Researcher: The target is FAD assembly factor SdhE from Dyella solisilvae: MEVLRTRLRALFKGVDSGDAQAIEERRTPVLQEILLWEFGDDFRQDAQFAPMVDALDKMLDANEGFREHFSLLVRKLTQK

The starting binder is an antibody Fv: VH: QVKLQQSGAEFVKAGASVKLSCKTSGYDIEFFTMHWVKQSPGQGLEWIGEINNVYDTINYNQKFKGKATLTVDKSSSTAYMHLNSLTSEDSAVYYCTSQSLVPISWGQGTTVTVSS VL: DIELTQSPLSLPVSLGDQASISCTSSQSLLDKKKVTFRHWYLQKPGQSPKLLIYTDSFRASGVPDRFSGSGSGTDFTLKISRVEAADLGIYFCSQYSEGSLTFGGGTKLEIK

Computed backbone of the complex, before any changes:
């Protein structure tokens, strides 16, 4: 958990991670870090990794409620 | 390493109540939805309900309203399920399972045995 | 309430056979206001369920590529190209949308 939170905070260096626009601009690398935390760092080399990230990106594009959930989760993970 | 640790087996008489626990280890419950699931002998999985700790909402399967009460103690990172008015039909293995963007893990299960 | 009809309930096989398990949802999964996730789990004797397939078609970490998933409309399918002894157990499909989680009835994959 702390490794994930540290990596996510690094993605928001110099900006407010509570800002919705900042979260949206970093959506893909945030998704990548969450998936690596959940499936393990070796998942980065798995052929399923890039397609799974792309699928989640498209689901976030299509669903406002899912975007709001994602935004709130990111704010909670990046808070001190 | 155990991520969800459930409380031990329960052997209770019909009409009693029981409170099951599910403690997270190595991460904070406040970032996840916690589900509770029932598995009766020789039967499938039934969803009981969820606590969404991101939105602080609770949702129940209608079948379990009045039977189960879900709570969470964020300071101890522990979810609880209270089952009241137990009957032999409540004898089952009960799982907790956590979710973020994807399913994370399942607890080891807690067996509840209800005697007449 | 959403129901998942899983078939078959019992699937006897020889090692090396191809296996196919299907689930059908009682309701459309195309509600644009809600995100819907469809997963597959394997439960071996004496164990908790473990995630096998995430969101119709994505294998969880460590799952061999002989497992594949697909979905279309209200139907989704799990296939095993060559069954091994480690694949035996009970398979469950699931569907999750905000505030509603449903499981299929299960399929016991066993040696004939």
């Amino acid at each position: 958990m702390e490794v994930l939170r540290t990596r996510l905070r690094a993605l928001f260096k110099g900006v407010d991670s509570g800002d919705a626009q900042a979260i949206e601009e970093r959506r893909t690398p945030v998704l990548q870090e969450i998936l690596l935390w959940e499936f393990g760092d070796d998942f980065r080399q798995d052929a399923q990794f890039a397609p799974m990230v792309d699928a989640l990106d498209k689901m976030l594009d299509a669903n406002e409620g899912f975007r709001e959930h994602f935004s709130l989760l990111v704010r909670k993970l990046t808070q001190k | 390493q155990v991520k969800l640790q459930q409380s031990g087996a329960e052997f209770v008489k019909a009409g009693a109540s029981v409170k099951l626990s599910c403690k997270t280890s190595g991460y904070d419950i406040e970032f996840f939805t916690m589900h509770w699931v029932k598995q009766s002998p020789g039967q499938g999985l039934e969803w009981i309900g969820e606590i969404n700790n991101v939105y602080d909402t609770i949702n129940y399967n209608q079948k379990f309203k009045g039977k189960a009460t879900l709570t969470v103690d964020k300071s101890s990172s522990t979810a609880y399920m209270h089952l009241n008015s137990l009957t032999s039909e409540d004898s089952a293995v009960y799982y907790c399972t956590s979710q973020s963007l994807v399913p994370i893990s399942w607890g080891q299960g807690t067996t509840v045995t209800v005697s007449s | 309430d959403i129901e998942l009809t899983q078939s078959p309930l019992s699937l006897p096989v020889s090692l090396g056979d191809q296996a196919s398990i299907s689930c059908t949802s009682s309701q459309s999964l195309l509600d644009k206001k809600k995100v819907t996730f469809r997963h597959w789990y394997l439960q071996k004797p004496g164990q908790s369920p473990k995630l096998l397939i995430y969101t119709d078609s994505f294998r969880a970490s460590g799952v061999p590529d002989r497992f594949s998933g697909s979905g279309s409309g209200t139907d989704f399918t799990l296939k095993i190209s060559r069954v091994e002894a480690a694949d035996l157990g009970i398979y469950f499909c699931s569907q999750y949308s905000e505030g509603s989680l449903t499981f299929g009835g299960g399929t016991k994959l066993e040696i004939k």

Where does it sit?

Modeller: On a mostly helical surface. The heavy chain (HC) covers the target's W37, E38, F39 and the stretch from H69 to L77, while the light chain (LC) covers P51 to F66. Antibody residues carry HC or LC and are numbered sequentially along each chain; unlabelled residues are the target's. All structures and binding effects here are a prediction model's plausible guesses, not measurements.

Researcher: What do HC V54W, S100K and L101M do together?

Modeller: This variant ranks far lower than the start. Originally HC V54 lies against H69, L72 and L73, HC S100 hydrogen-bonds to E38, and HC L101 nestles among I34, F66, F70 and L73. Larger side chains may not fit, but the variant has no reliable pose to show that.

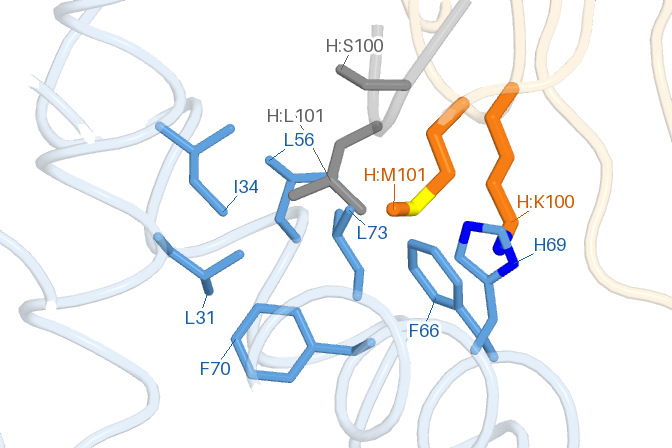
HC L101M and S100K, laid onto the earlier pose near I34, F66 and L73, with old side chains gray, new ones orange and target residues blue. Each close-up shows one of several predicted models, with close polar atoms joined by dashes; only those that persist from model to model count as bonds in the text.

Researcher: And LC F37D, in CDR-L1?

Modeller: Predicted affinity falls. The phenylalanine rests on M59 and F66, while aspartate makes no lasting contact. A short, charged side chain is probably a poor partner for that greasy patch.

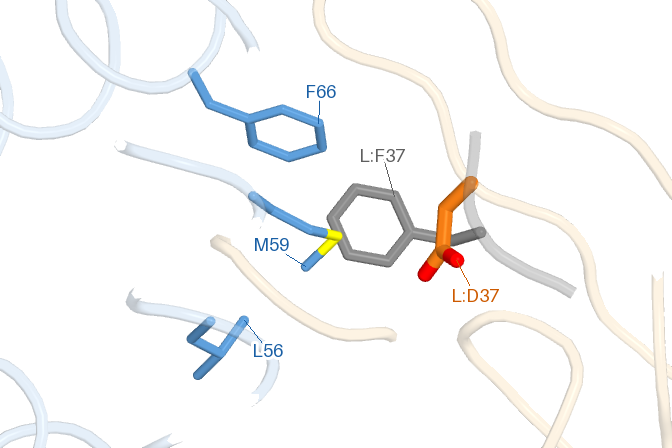
LC F37D with L56, M59 and F66.

Researcher: What about HC I104V with LC F58D?

Modeller: It is a poorer predicted binder. HC V104 reaches E38, which the isoleucine does not, and HC D56 gains a salt bridge to K76. However, the LC F58 ring covers P51, M52 and A55, whereas aspartate only grazes P51 and A55. Losing that nonpolar cover plausibly outweighs the gains.

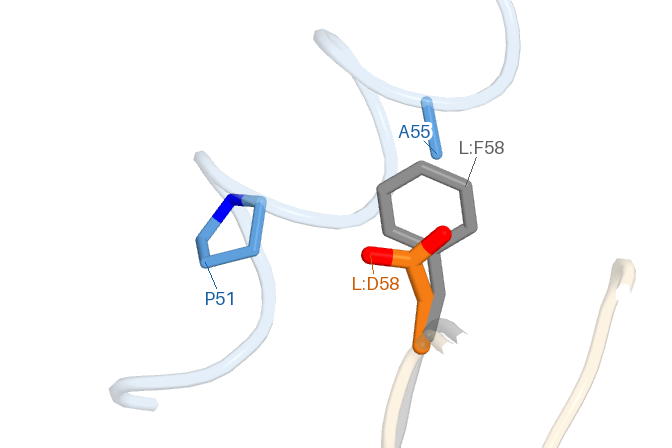
LC F58D with P51 and A55, the old binder laid onto the new pose.

Researcher: How does HC Y55I, in CDR-H2, fare?

Modeller: It is expected to enhance affinity, and becomes the best design so far. Isoleucine keeps the packing on H69 and L72 but gives up tyrosine's hydrogen bonds to the backbone of G65 and H69. A compact hydrophobe may sit more comfortably against this helix, though the contacts alone don't explain the gain.

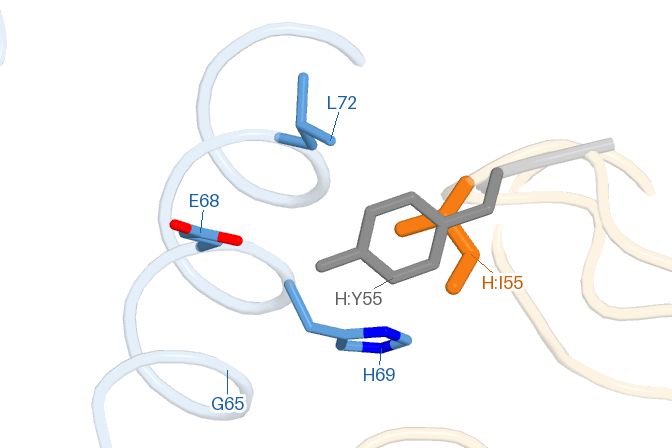
HC Y55I with G65, E68, H69 and L72.

Researcher: Suppose we add LC V35A and E98Y.

Modeller: The variant ranks higher, so both substitutions carry forward. LC V35 leans on M59, N63 and F66; alanine packs on M59 and A62, and its backbone hydrogen-bonds to N63 and the backbone of A62. Its smaller size may let the loop approach more closely. LC Y98 lies on G65, F66 and H69, where glutamate has no steady contact, and HC N52 gains a hydrogen bond to H69. This variant can't divide the credit.

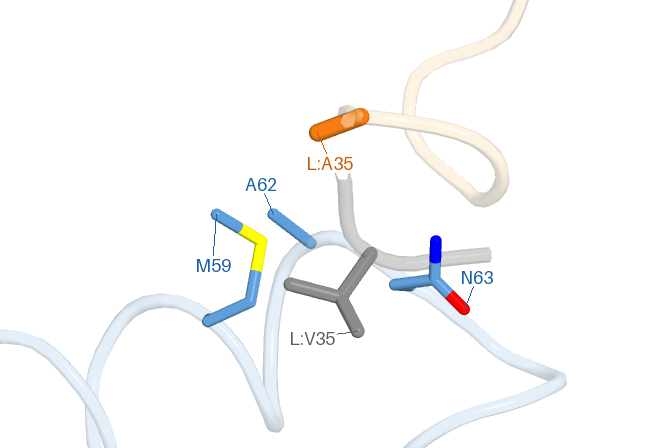
LC V35A with M59, A62 and N63, the old binder laid onto the new pose.

Researcher: What happens with HC P103I, in CDR-H3?

Modeller: Predicted affinity holds about steady, so it isn't kept. Proline only brushes E38. Isoleucine packs on E38 and F39, and both its backbone and that of HC V102 hydrogen-bond to E38. Meanwhile HC F32 loses M1 and W37, which may offset the gain.

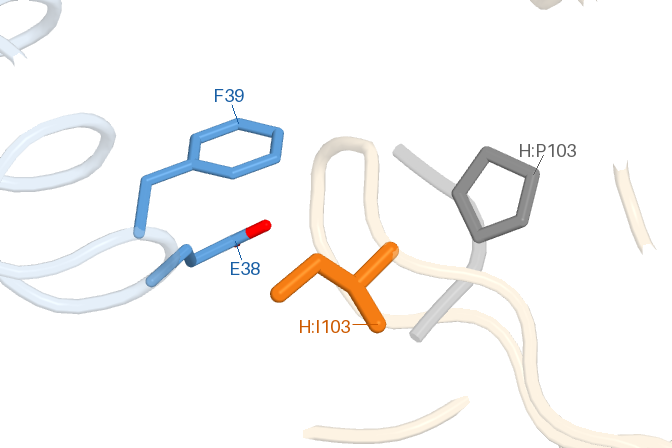
HC P103I with E38 and F39.

Researcher: And LC K33N, with the reversions LC A35V and Y98E?

Modeller: That is expected to be a weaker binder than the best design so far. Asparagine drops the backbone hydrogen bond from LC K33 to E64, valine loses alanine's backbone bonds to A62 and N63, and glutamate leaves G65, F66 and H69. The light chain's hold on this stretch seems to loosen.

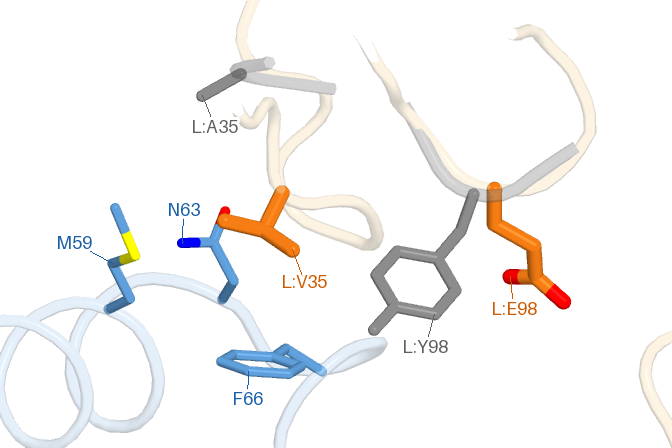
LC A35V and Y98E with M59, N63 and F66, the old binder laid onto the new pose.

Researcher: What does HC I55Y alone do in this setting?

Modeller: Predicted affinity falls sharply. Tyrosine packs on E68, H69 and L72 as isoleucine does, and regains its hydrogen bonds to the target's backbone. But the bonds from HC N52 to H69 and LC A35 to A62 disappear. The larger ring may make its own bonds at the expense of the fit elsewhere.

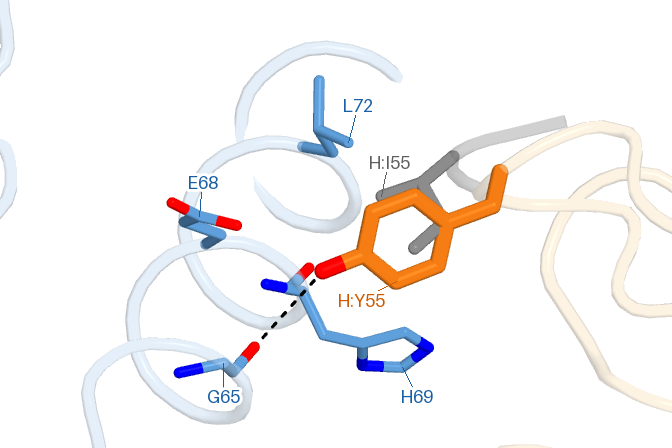
HC I55Y with G65, E68, H69 and L72.

Researcher: How about LC F37I with Y54F?

Modeller: The pair ranks lower. LC I37 still meets M59 and F66, and framework residue LC F54 still meets F39 and M52. The losses lie elsewhere: HC L101 leaves F66, and the bonds from LC A35 to A62 and LC S97 to N63 go. Side-chain shape may matter as well as greasiness.

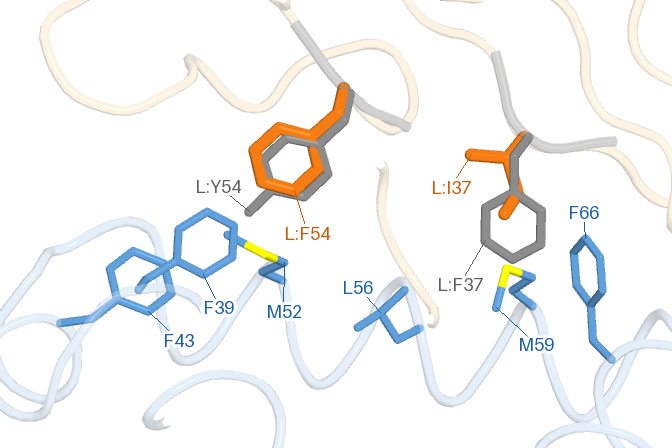
LC F37I and Y54F with F39, M52, M59 and F66.

Researcher: What of HC Y27L with LC S57Y and Y98V?

Modeller: It ranks about level and is set aside. HC L27 loses tyrosine's contact with W37, and LC Y57 only skims Q48, as serine does. LC V98 keeps G65 and F66 but not H69. Neither lost ring appears essential.

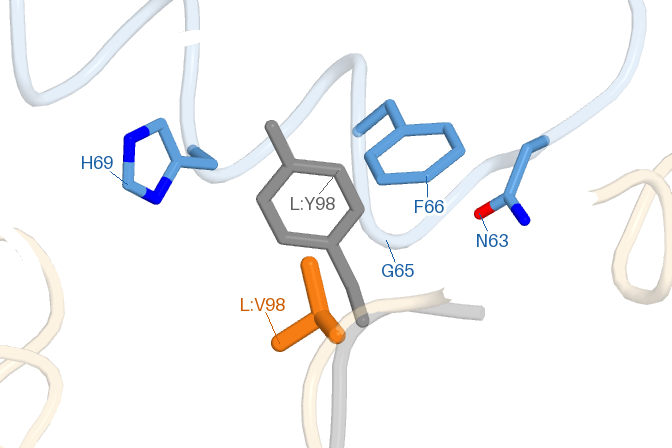
LC Y98V with N63, G65, F66 and H69.

Researcher: And HC Y27E, F32L and P103I together?

Modeller: This is a better predicted binder, and all three join the best design so far. HC E27 touches M1 as well as tyrosine's partner W37, while HC L32 gives up phenylalanine's contacts with both. HC I103 again packs on E38 and F39, with backbone bonds to E38 from itself and HC V102. Since HC P103I alone is neutral, the CDR-H1 substitutions seem to contribute, perhaps by accommodating that CDR-H3 arrangement.

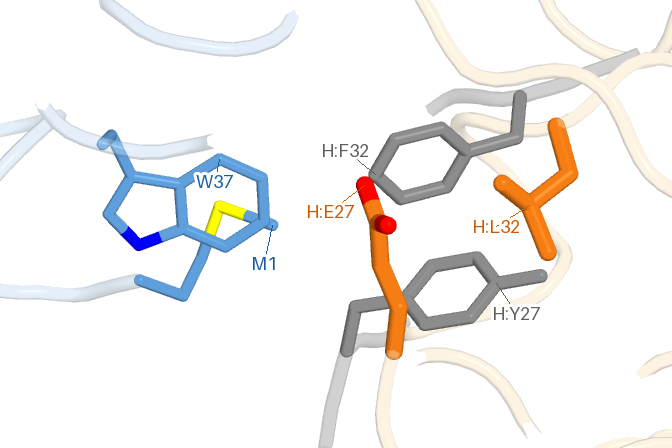
HC Y27E and F32L with M1 and W37.

Researcher: From there, what about HC I103T with LC K32A and K33N?

Modeller: Predicted affinity is essentially unchanged, so they aren't adopted. HC T103 still packs on E38 and F39 and hydrogen-bonds to E38. Both lysines only graze the target. LC A32 makes no steady contact, while LC N33 bonds to R67 and the backbone of E64, with no evident net benefit.

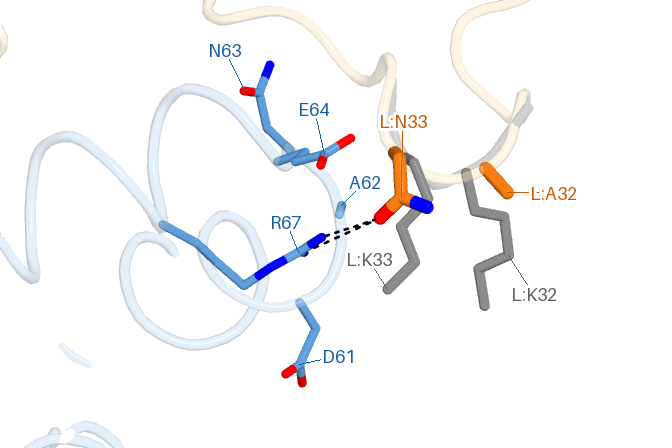
LC K33N and K32A with A62, N63, E64 and R67.

Researcher: How do HC V54E, LC A35M and LC F58H fare?

Modeller: They are expected to reduce affinity greatly. HC E54 hydrogen-bonds to H69 but loses valine's packing on H69 and L72. LC M35 loses M59 and the backbone bond to A62, and LC H58 keeps P51 and A55 but not Q48 or M52. Added polarity on nonpolar patches and added bulk at a close approach could each be responsible.

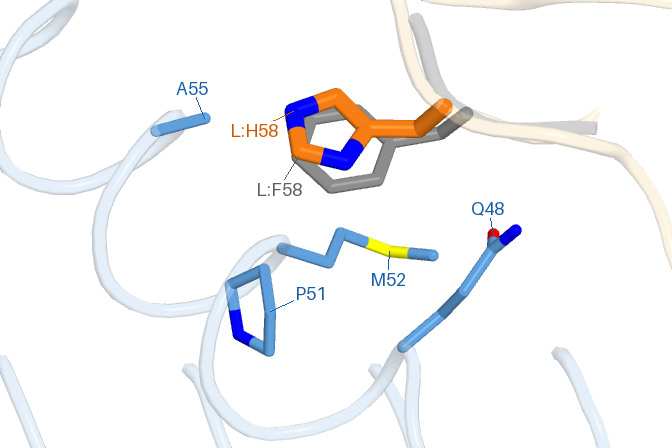
LC F58H with Q48, P51, M52 and A55.

Researcher: What about HC I103T with LC Y98E?

Modeller: The ranking hardly moves, and neither is kept. HC T103 touches E38, without isoleucine's backbone bond or F39 contact, and LC E98 abandons G65, F66 and H69. That suggests the tyrosine is dispensable here, and hints that LC V35A matters more in their earlier joint gain.

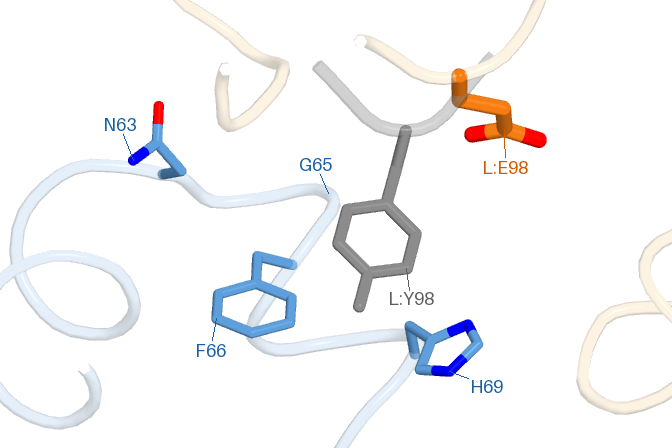
LC Y98E with N63, G65, F66 and H69.

Researcher: And HC I103P with LC A35P and Y98L?

Modeller: A weaker binder is expected. LC L98 keeps tyrosine's partners, but HC P103 leaves E38 and F39, and LC P35 loses the backbone bond to A62 while still touching M59 and A62. Proline has no backbone NH to donate, which may account for the lost bonding at both positions.

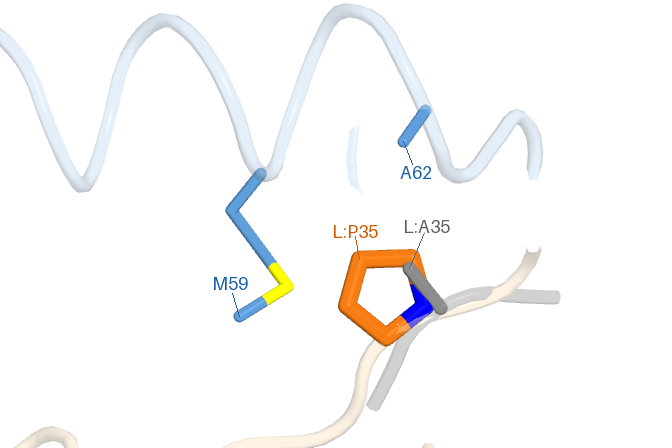
LC A35P with M59 and A62.

Researcher: What do HC V54S and LC F37W do?

Modeller: The variant ranks far lower. HC S54 makes only glancing contact with H69, L73 and K76, where valine packs on H69, L72 and L73. LC W37 adds L56 to M59 and F66, but HC L101 loses F66. Serine may leave a gap and tryptophan may crowd its neighbours; their effects can't be separated.

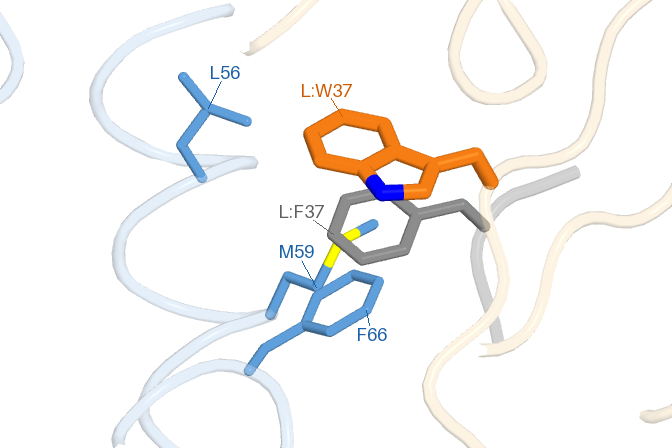
LC F37W with L56, M59 and F66.

Researcher: And HC E27Y with LC K33I?

Modeller: Predicted affinity stays about the same, so neither carries forward. HC Y27 keeps M1 and W37 and adds a hydrogen bond to E38, while LC I33 loses lysine's faint contact with A62, N63 and E64. Glutamate itself therefore seems unnecessary at HC 27.

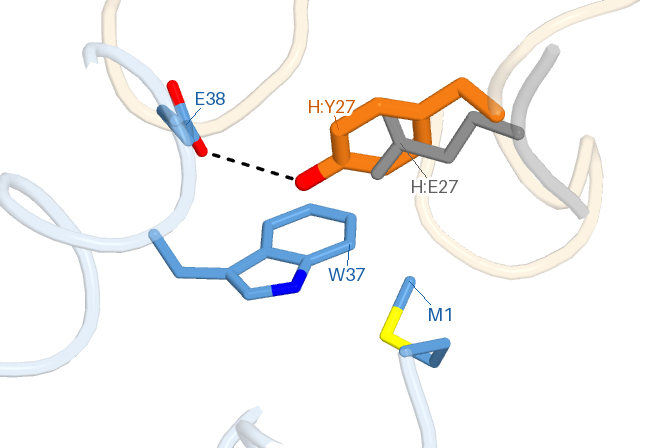
HC E27Y with M1, W37 and E38.

Researcher: Which design is best overall?

Modeller: The one carrying HC Y27E, F32L, Y55I and P103I with LC V35A and E98Y. It ranks far higher than the start, and its interface is predicted with confidence.

Its sequence is: VH: QVKLQQSGAEFVKAGASVKLSCKTSGEDIEFLTMHWVKQSPGQGLEWIGEINNVIDTINYNQKFKGKATLTVDKSSSTAYMHLNSLTSEDSAVYYCTSQSLVIISWGQGTTVTVSS VL: DIELTQSPLSLPVSLGDQASISCTSSQSLLDKKKATFRHWYLQKPGQSPKLLIYTDSFRASGVPDRFSGSGSGTDFTLKISRVEAADLGIYFCSQYSYGSLTFGGGTKLEIK

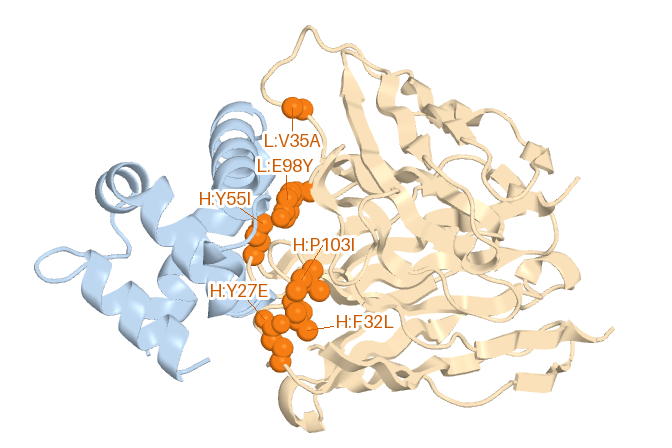
The final complex, target pale blue and binder pale orange, with side chains that differ from the start as orange spheres.

Researcher: So what does this target want from a binder?

Modeller: The predictions favor well-fitted nonpolar side chains against its helices. In CDR-H2, that means HC V54 and I55 against H69 and L72, with isoleucine over tyrosine at HC 55 the clearest single preference. On the light chain they favor phenylalanine at LC 37 for M59 and F66, and at LC 58 for P51, M52 and A55. A small alanine at LC 35 appears to let the backbone bond to A62 and N63. In the best design, HC L101, V102 and I103 also cover I34, L35, F39 and F66 while their backbone bonds to E38, and HC F31 covers M1, L73, K76 and L77.

HC 27 and LC 32, 33 and 98 look tolerant, and HC 103 accepts threonine. The predictions disfavor aspartate at LC 37 and, on evidence from combined substitutions, polar residues at HC 54 or LC 58, tryptophan at HC 54, reshaping LC F37, and anything larger than alanine at LC 35. Extra hydrogen bonds alone are not expected to enhance affinity if they disturb the surrounding fit.